# Designing a minibinder for CheW

The target is the chemotaxis protein CheW from Paracoccaceae, and the starting design is a 69-residue minibinder. Every structure and outcome here comes from computation, with no affinity ever measured.

Target sequence: MTDAAPEEVKLLTFCVGAESFCLDIMAVRELRTWSPPTPLPHAPSYLSGVINLRGTILPVLDLAARLGLPSVEATERHVIIVVETASQSAGLVVEAVHAIRPVARDLFEPMPPAARNGSEDCLASLALVGGQMVRVIDVSAILTDRRAFSA

Starting design: SEYVLIPAEDEDGDEVTEIFSKEDPPNILEMGELEDGKYYFIRERDGEVTEYIADEEQYNKLKEFFDNQ

This is the structural model for those sequences.
Amino acid sequence: MTDAAPEEVKLLTFCVGAESFCLDIMAVRELRTWSPPTPLPHAPSYLSGVINLRGTILPVLDLAARLGLPSVEATERHVIIVVETASQSAGLVVEAVHAIRPVARDLFEPMPPAARNGSEDCLASLALVGGQMVRVIDVSAILTDRRAFSA
Amino acid sequence: SEYVLIPAEDEDGDEVTEIFSKEDPPNILEMGELEDGKYYFIRERDGEVTEYIADEEQYNKLKEFFDNQ
Repeated sequence: MTDAAPEEVKLLTFCVGAESFCLDIMAVRELRTWSPPTPLPHAPSYLSGVINLRGTILPVLDLAARLGLPSVEATERHVIIVVETASQSAGLVVEAVHAIRPVARDLFEPMPPAARNGSEDCLASLALVGGQMVRVIDVSAILTDRRAFSA
Repeated sequence: SEYVLIPAEDEDGDEVTEIFSKEDPPNILEMGELEDGKYYFIRERDGEVTEYIADEEQYNKLKEFFDNQ
């Protein structure tokens, strides 16, 4: 008996600076208008701080900084993408969210070897979205930094 | 459509956009009208129960989403 994976993945598309990215909508809990997080002392530079999400403390990451891209100071025009894995939750600050796009699984490609030089460990793959190759975020990798979330 | 996006305010007055899917149908416990052209819906998710406030357009969009399953 064969359980086929879904033939499409629903991707939330967004931008960070001049770059377009996407992530699996199944990892997204909600979208929020940015508000200033409470800073944490001694945190990595990509960890902007925490917010109180209805009684739960949620770490908020500057996604540009987490990806090693130039970051800008966030404003109310920015969006926090609240993401979840089986064990962790976090907010990812992005400049704008565009759309949810279905993408066939055979339109996903592995990262090229040159692009996988360690500093790009937060990307799962490429996907062809609307005729362009867009980088797909690995949500688990984004959240797995030992300093940010480990005991 | 398989997804609908509903701008609202959460219990703390923060602006949010809730995402609903036909593939994982929403657990909406209650919906109704408030005063001053505002509406509410109460969503349960992973044991958390949250009240949201939306305007009529978004409330009707959410209702239509349920009706068009």

The binder lays its second strand along a target strand, with backbone hydrogen bonds from binder Glu15 and Thr17 to target Thr33 and Leu31. Binder Tyr3, Leu5 and Ile19 rest against a largely hydrophobic patch that includes target Ile25, Val28 and Ile100. Acidic binder side chains form salt bridges with target Lys10, Arg29, Arg32 and Arg54.

Each variant makes one or more swaps in the current lead, the best binder so far.

## The paired strands

Q: Binder Glu15 hydrogen-bonds to target Thr33 through both backbone and side chain. How does alanine in its place change binding?

A: It is predicted to erode binding. The backbone bond survives, but the side-chain bond goes, and binder Thr50 loses touch with target Arg54. Alanine may be too small, or too poor a strand former, for this position.

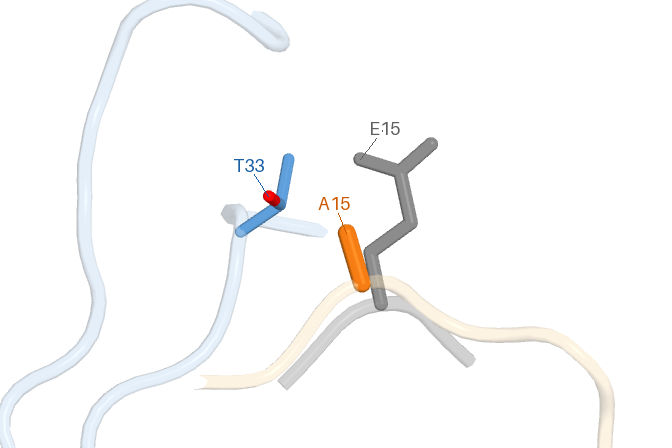
Alanine in place of binder Glu15 near target Thr33, with the old side chain gray, the new one orange and the target's residues blue. Each close-up shows one of several predicted models, with close polar atoms joined by dashes; a bond that most other predictions lack is treated as absent in the text.

Q: Binder Thr17 pairs its backbone with target Leu31. With isoleucine in its place, where does the variant land relative to the current lead?

A: Far below it in the prediction, which yields no reliable binding arrangement. Both side chains are branched and suit strands, so threonine's hydroxyl or smaller size may be what matters.

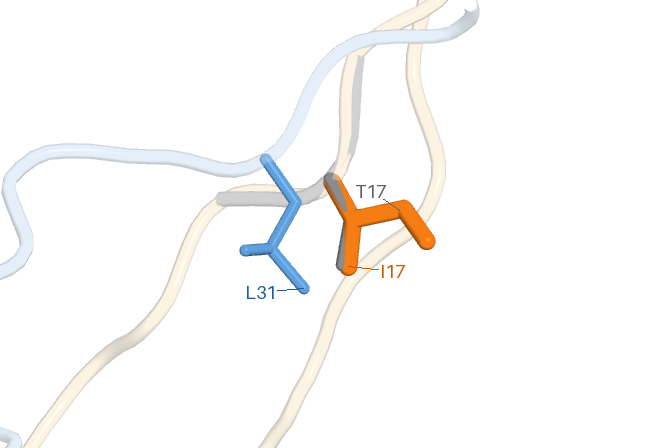
Isoleucine in place of binder Thr17 near target Leu31, with the variant laid onto the earlier design's pose.

## Around the target's charged side chains

Q: Asp46, in a binder loop, sits close to the like charge of target Glu84. How would you rate lysine in its place?

A: It is predicted to outperform the starting design. Lys46 forms a salt bridge with Glu84, which probably helps by turning repulsion into attraction. This variant becomes the current lead.

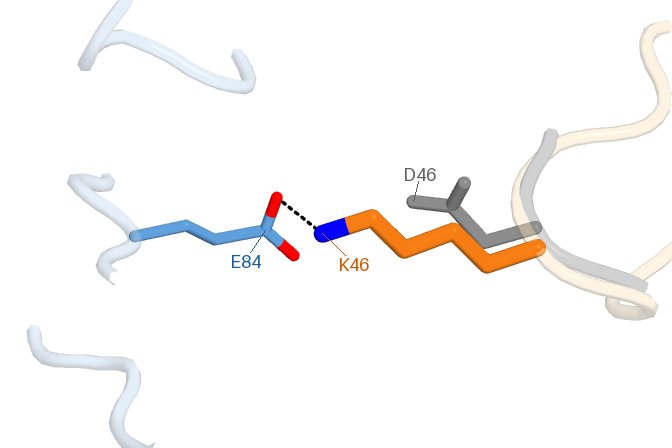
Lysine in place of binder Asp46, beside target Glu84.

Q: Glu18, on the binder's pairing strand, also lies near a like charge, target Glu30. Can you tell where methionine in place of Glu18 leaves the design?

A: Far behind the current lead in predicted binding. Met18 finds no lasting partner, and binder Ile19 comes away from target Ile25. Removing a repulsion is apparently not enough when a nonpolar group is left beside a charge.

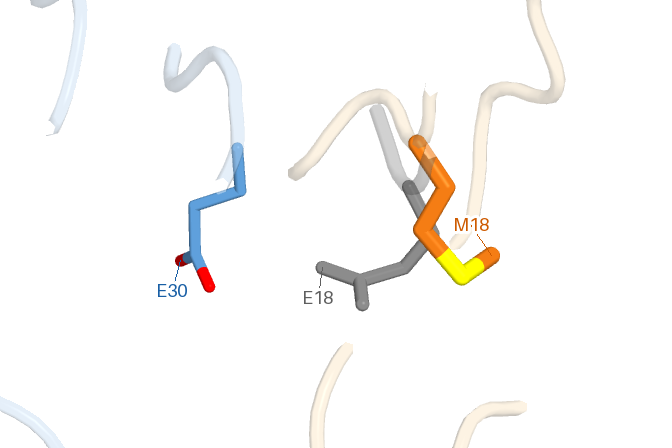
Methionine in place of binder Glu18, near target Glu30.

Q: Glu48, on the binder's fifth strand, forms a salt bridge with target Arg29. What does glutamine in its place do to binding?

A: It erodes predicted binding. Gln48 only grazes target Arg29 and Arg54. Since glutamine has nearly the same shape, the negative charge is probably what these arginines favor.

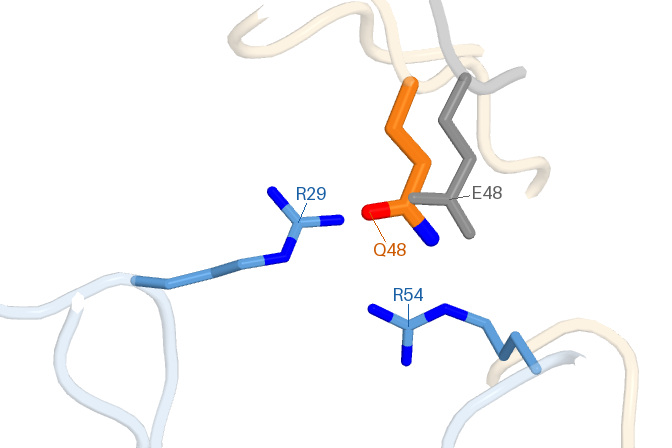
Glutamine in place of binder Glu48, with target Arg29 and Arg54.

Q: Arg45, on the binder's fourth strand, lies against target Arg29 despite their like charges and forms a salt bridge with target Glu84. Where does tyrosine in its place land?

A: Far below the current lead, by computation. Tyr45 holds no stable contact, and binder Lys46 also loses its bridge to Glu84, though binder Glu18 now leans on target Glu30. Arginine's reach and charge probably help anchor this corner.

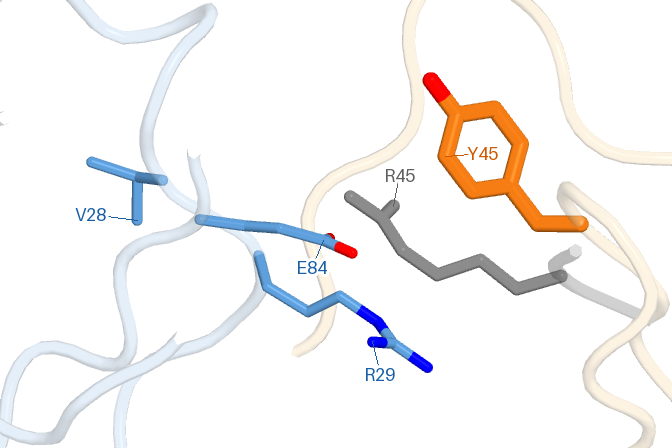
Tyrosine in place of binder Arg45, with target Val28, Arg29 and Glu84.

## The hydrophobic patch

Q: Ile19, on the binder's pairing strand, nestles against target Ile25 and Val28. How does valine in its place compare with the current lead?

A: It is expected to underperform. Val19 keeps Ile25 but loses Val28. Binder Glu18 gains contact with target Glu30, while binder Glu15 loses its hydrogen bonds to target Thr33. The shorter side chain may seat the whole strand less securely.

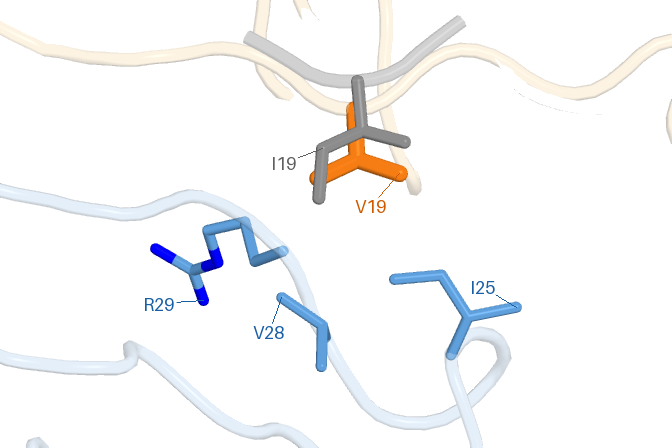
Valine in place of binder Ile19, with target Ile25, Val28 and Arg29.

Q: Leu5, on the binder's first strand, touches target Ile100. Where would you say phenylalanine in its place stands?

A: Ahead of the current lead in predicted binding. Phe5 reaches target Leu12 and Leu31 as well as Ile100, and binder Ile19 trades target Ile25 and Val28 for Leu31. The larger ring probably fills hydrophobic space that leucine leaves open. The new lead carries Phe5 and Lys46.

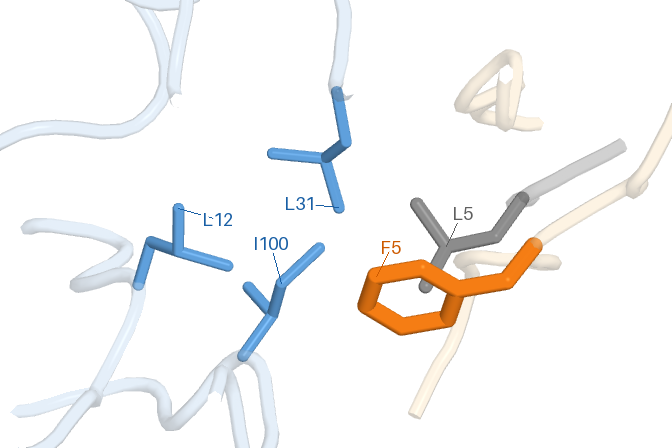
Phenylalanine in place of binder Leu5, with target Leu12, Leu31 and Ile100.

## Around target Glu30

Q: Tyr52, on the binder's fifth strand, only brushes target Glu30 and Arg54. How does arginine in its place change binding?

A: It sharply erodes predicted binding. Arg52 forms a salt bridge with Glu30 but brings positive charge close to Arg54, and binder Asp10 loses its packing and salt bridge with that arginine. The new ion pair seems to cost more than it brings.

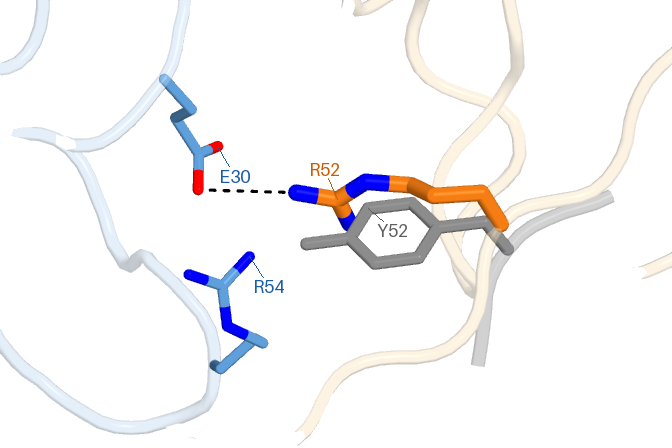
Arginine in place of binder Tyr52, with target Glu30 and Arg54.

Q: Binder Glu18 still sits near the negative charge of target Glu30. Where does the variant with valine in its place land?

A: It is modelled far below the current lead. Val18 has no persistent contact. Binder Ile19 gains target Ile100, and binder Arg43 and Arg45 find the target's backbone, but binder Tyr3 leaves target Lys10 and Ile25, and Arg45 stops packing against target Arg29. Like methionine, valine probably offers Glu30 nothing useful.

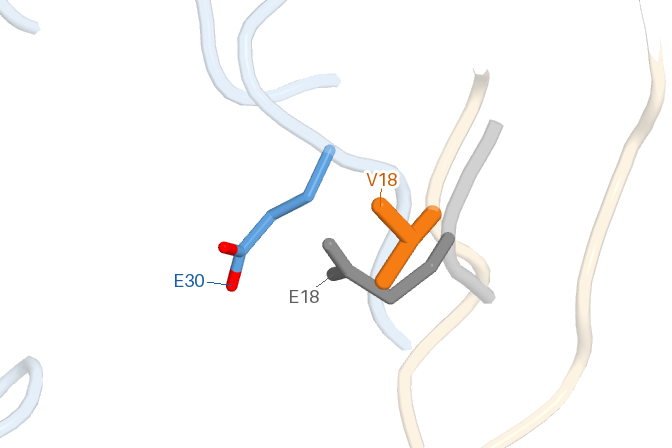
Valine in place of binder Glu18, near target Glu30.

Q: Leucine is closer to glutamate in size. How would you rate it in place of binder Glu18, opposite target Glu30?

A: It is predicted to underperform the current lead badly. Leu18 scarcely meets Glu30, and the backbone bond from binder Glu15 to target Thr33 disappears. Nonpolar side chains of differing shapes fare alike here, suggesting that polarity is the issue.

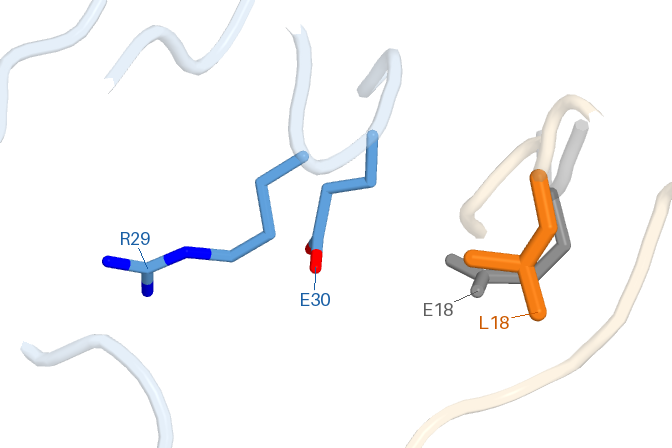
Leucine in place of binder Glu18, with target Arg29 and Glu30.

Q: Take glutamine in place of binder Glu18, beside target Glu30, together with tyrosine in place of Pro25, a binder helix residue with no regular target contact. Where does this variant stand?

A: Ahead of the current lead, as computed. Gln18 hydrogen-bonds to Glu30, Tyr25 likewise makes no regular contact, and binder Glu23 loses its salt bridge with target Lys10. Glutamine plausibly relieves repulsion while staying polar, but neither swap is tested alone, so neither can claim the credit. Both join Phe5 and Lys46 in the current lead.

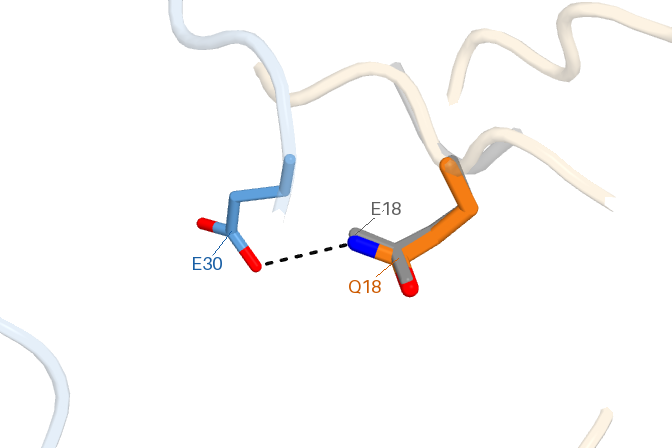
Glutamine in place of binder Glu18, beside target Glu30.

## Across the patch and its polar border

Q: Binder Phe5 packs against target Leu12, Leu31 and Ile100, while binder Arg45 lies on target Arg29 and bridges to Glu84. What do alanine in place of Phe5 and glutamate in place of Arg45 do to binding?

A: Together they are predicted to erode it severely. Ala5 hardly reaches Ile100, and although Glu45 forms a salt bridge with Arg29, the binder shifts and its Asp10 leaves target Arg54. Lost packing and the lost bridge to Glu84 may both contribute.

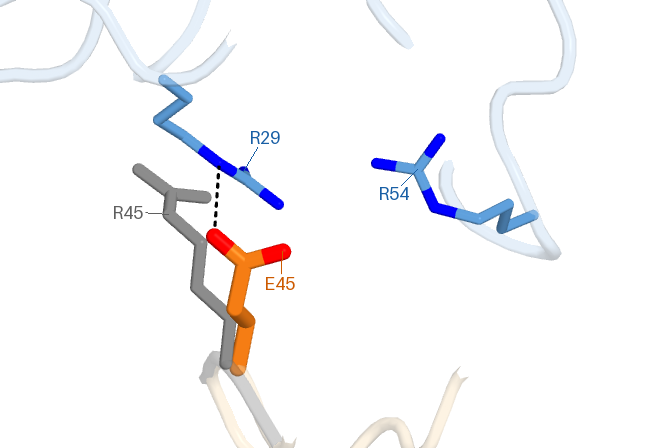
Glutamate in place of binder Arg45, with target Arg29 and Arg54 and the old binder laid onto the new pose.

Q: Binder Tyr3 rests on target Lys10, Ile25 and Ile100. Binder Asp10, near target Glu30, bridges to target Arg32 and Arg54. With lysine in place of both Tyr3 and Asp10, where does the variant land?

A: Far below the current lead, with no dependable binding arrangement predicted. Each swap would put positive charge beside positive target residues, and the first also removes an aromatic ring. Either or both could be responsible.

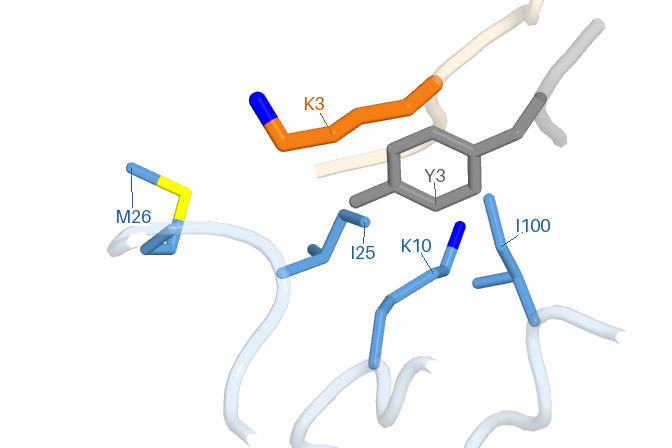
Lysine in place of binder Tyr3, with target Lys10, Ile25, Met26 and Ile100.

Q: Binder Ile19 now contacts target Ile25 and Leu31, and binder Lys46 pairs with target Glu84. How would you rate valine in place of Ile19 with arginine in place of Lys46?

A: The pair is expected to underperform the current lead by a wide margin. Arg46 keeps the salt bridge and also packs against Glu84, but Val19 only skims target Ile25, Leu31 and Ile100. Valine's earlier showing alone makes it a suspect, though arginine is not cleared.

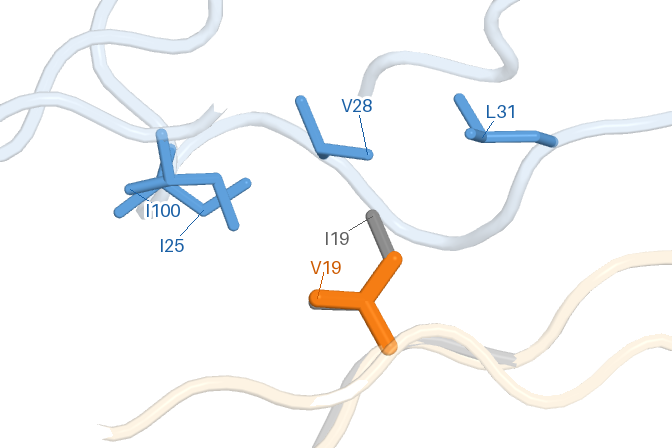
Valine in place of binder Ile19, with target Ile25, Val28, Leu31 and Ile100.

Q: Binder Glu15 retains its backbone and side-chain hydrogen bonds to target Thr33. Can you tell where lysine in its place stands?

A: About level with the current lead in predicted binding, so Glu15 stays. Lys15 keeps only the backbone bond, just as alanine does, so the contacts with Thr33 do not explain their different outcomes. A long polar side chain of either charge may be enough.

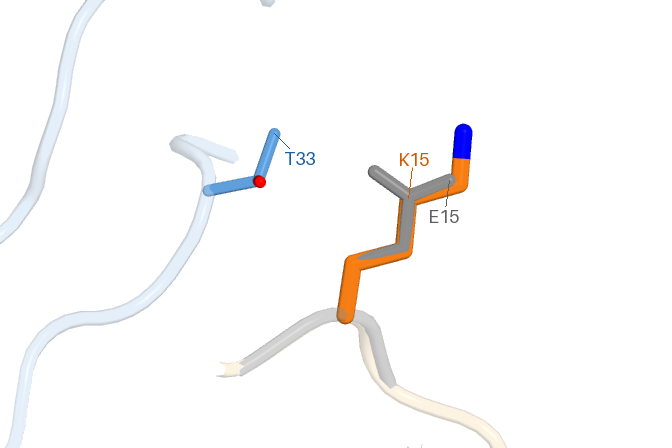
Lysine in place of binder Glu15, beside target Thr33.

Q: Binder Phe5 sits among target Leu12, Leu31 and Ile100. How does tyrosine in its place change binding?

A: It greatly erodes predicted binding. Tyr5 keeps Leu31 and Ile100 and hydrogen-bonds to the backbone of target His98, but loses Leu12. Elsewhere, binder Arg45 bonds to the backbone of target Val28, and binder Asp10 moves away from target Glu30. These apparent gains probably cannot repay fitting a hydroxyl into a snug nonpolar site.

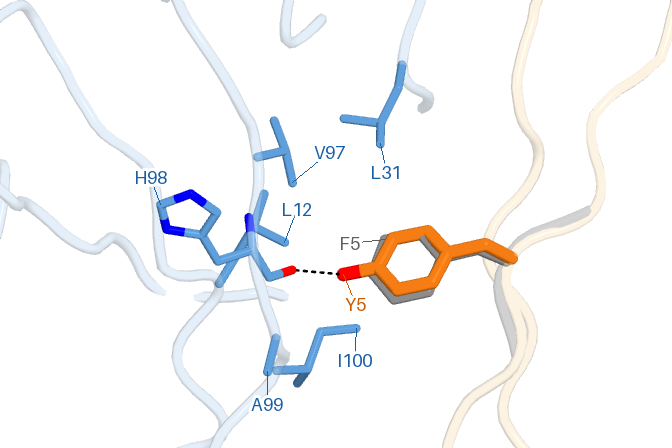
Tyrosine in place of binder Phe5, with target Leu12, Leu31, Val97, His98, Ala99 and Ile100.

Q: Binder Glu2 forms a salt bridge with target Lys10, and binder Glu48 with target Arg29 and Arg54. Where does asparagine in place of Glu2, with tryptophan in place of Glu48, land?

A: Far below the current lead in the prediction. Neither new residue keeps a consistent target contact. The result fits the earlier cost of neutralizing position 48, but the two swaps' shares cannot be separated.

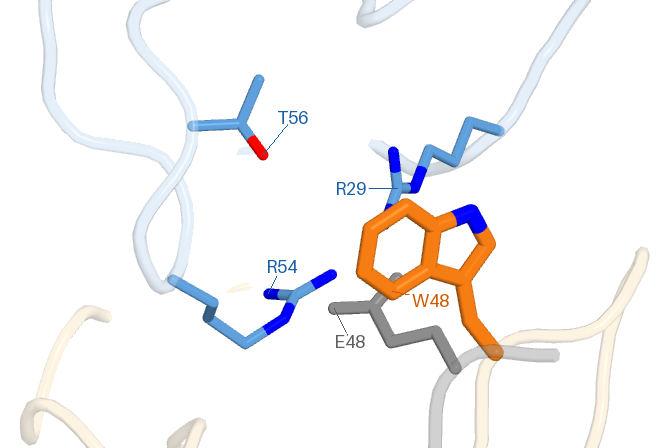
Tryptophan in place of binder Glu48, with target Arg29, Arg54 and Thr56.

## What CheW wants from a binder

The best design overall carries Phe5, Gln18, Tyr25 and Lys46. It is predicted to bind far better than the starting design, and its interface is modelled with confidence.

Final design: SEYVFIPAEDEDGDEVTQIFSKEDYPNILEMGELEDGKYYFIRERKGEVTEYIADEEQYNKLKEFFDNQ

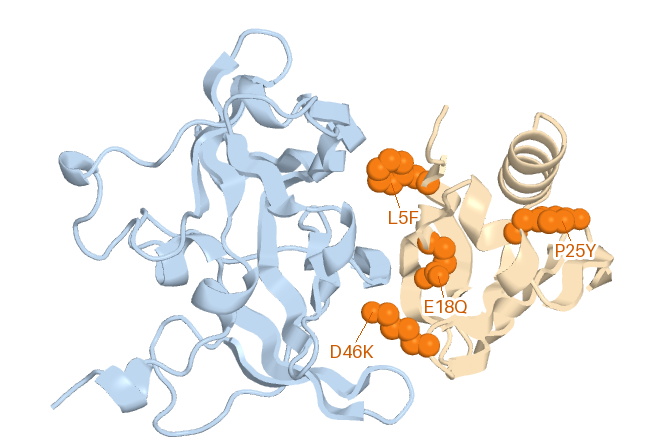
The whole final complex, with the target pale blue, the binder pale orange and the side chains that differ from the start as orange spheres.

The predictions favor a binder strand paired with target Leu31 and Thr33, with threonine at binder position 17 and a long polar residue at 15. On the hydrophobic patch, they favor phenylalanine at binder position 5 against target Leu12, Leu31 and Ile100, with isoleucine at 19. Opposite target Glu30, they favor a polar residue at binder position 18, where glutamine appears in the best design, though it is tested only alongside Tyr25.

Around this core, the predictions favor complementary charges: binder Arg45 and Lys46 toward target Glu84, and binder Glu48 toward target Arg29 and Arg54. Binder Glu2, Tyr3 and Asp10 also look worth keeping, though they are changed only in paired swaps.

They disfavor nonpolar side chains at binder position 18, isoleucine at 17, shorter side chains at 15 or 19, tyrosine at 5 or 45, a neutral residue at 48, and added positive charge near target Arg54. A new hydrogen bond or salt bridge is no guarantee of better predicted binding when it displaces contacts already in place.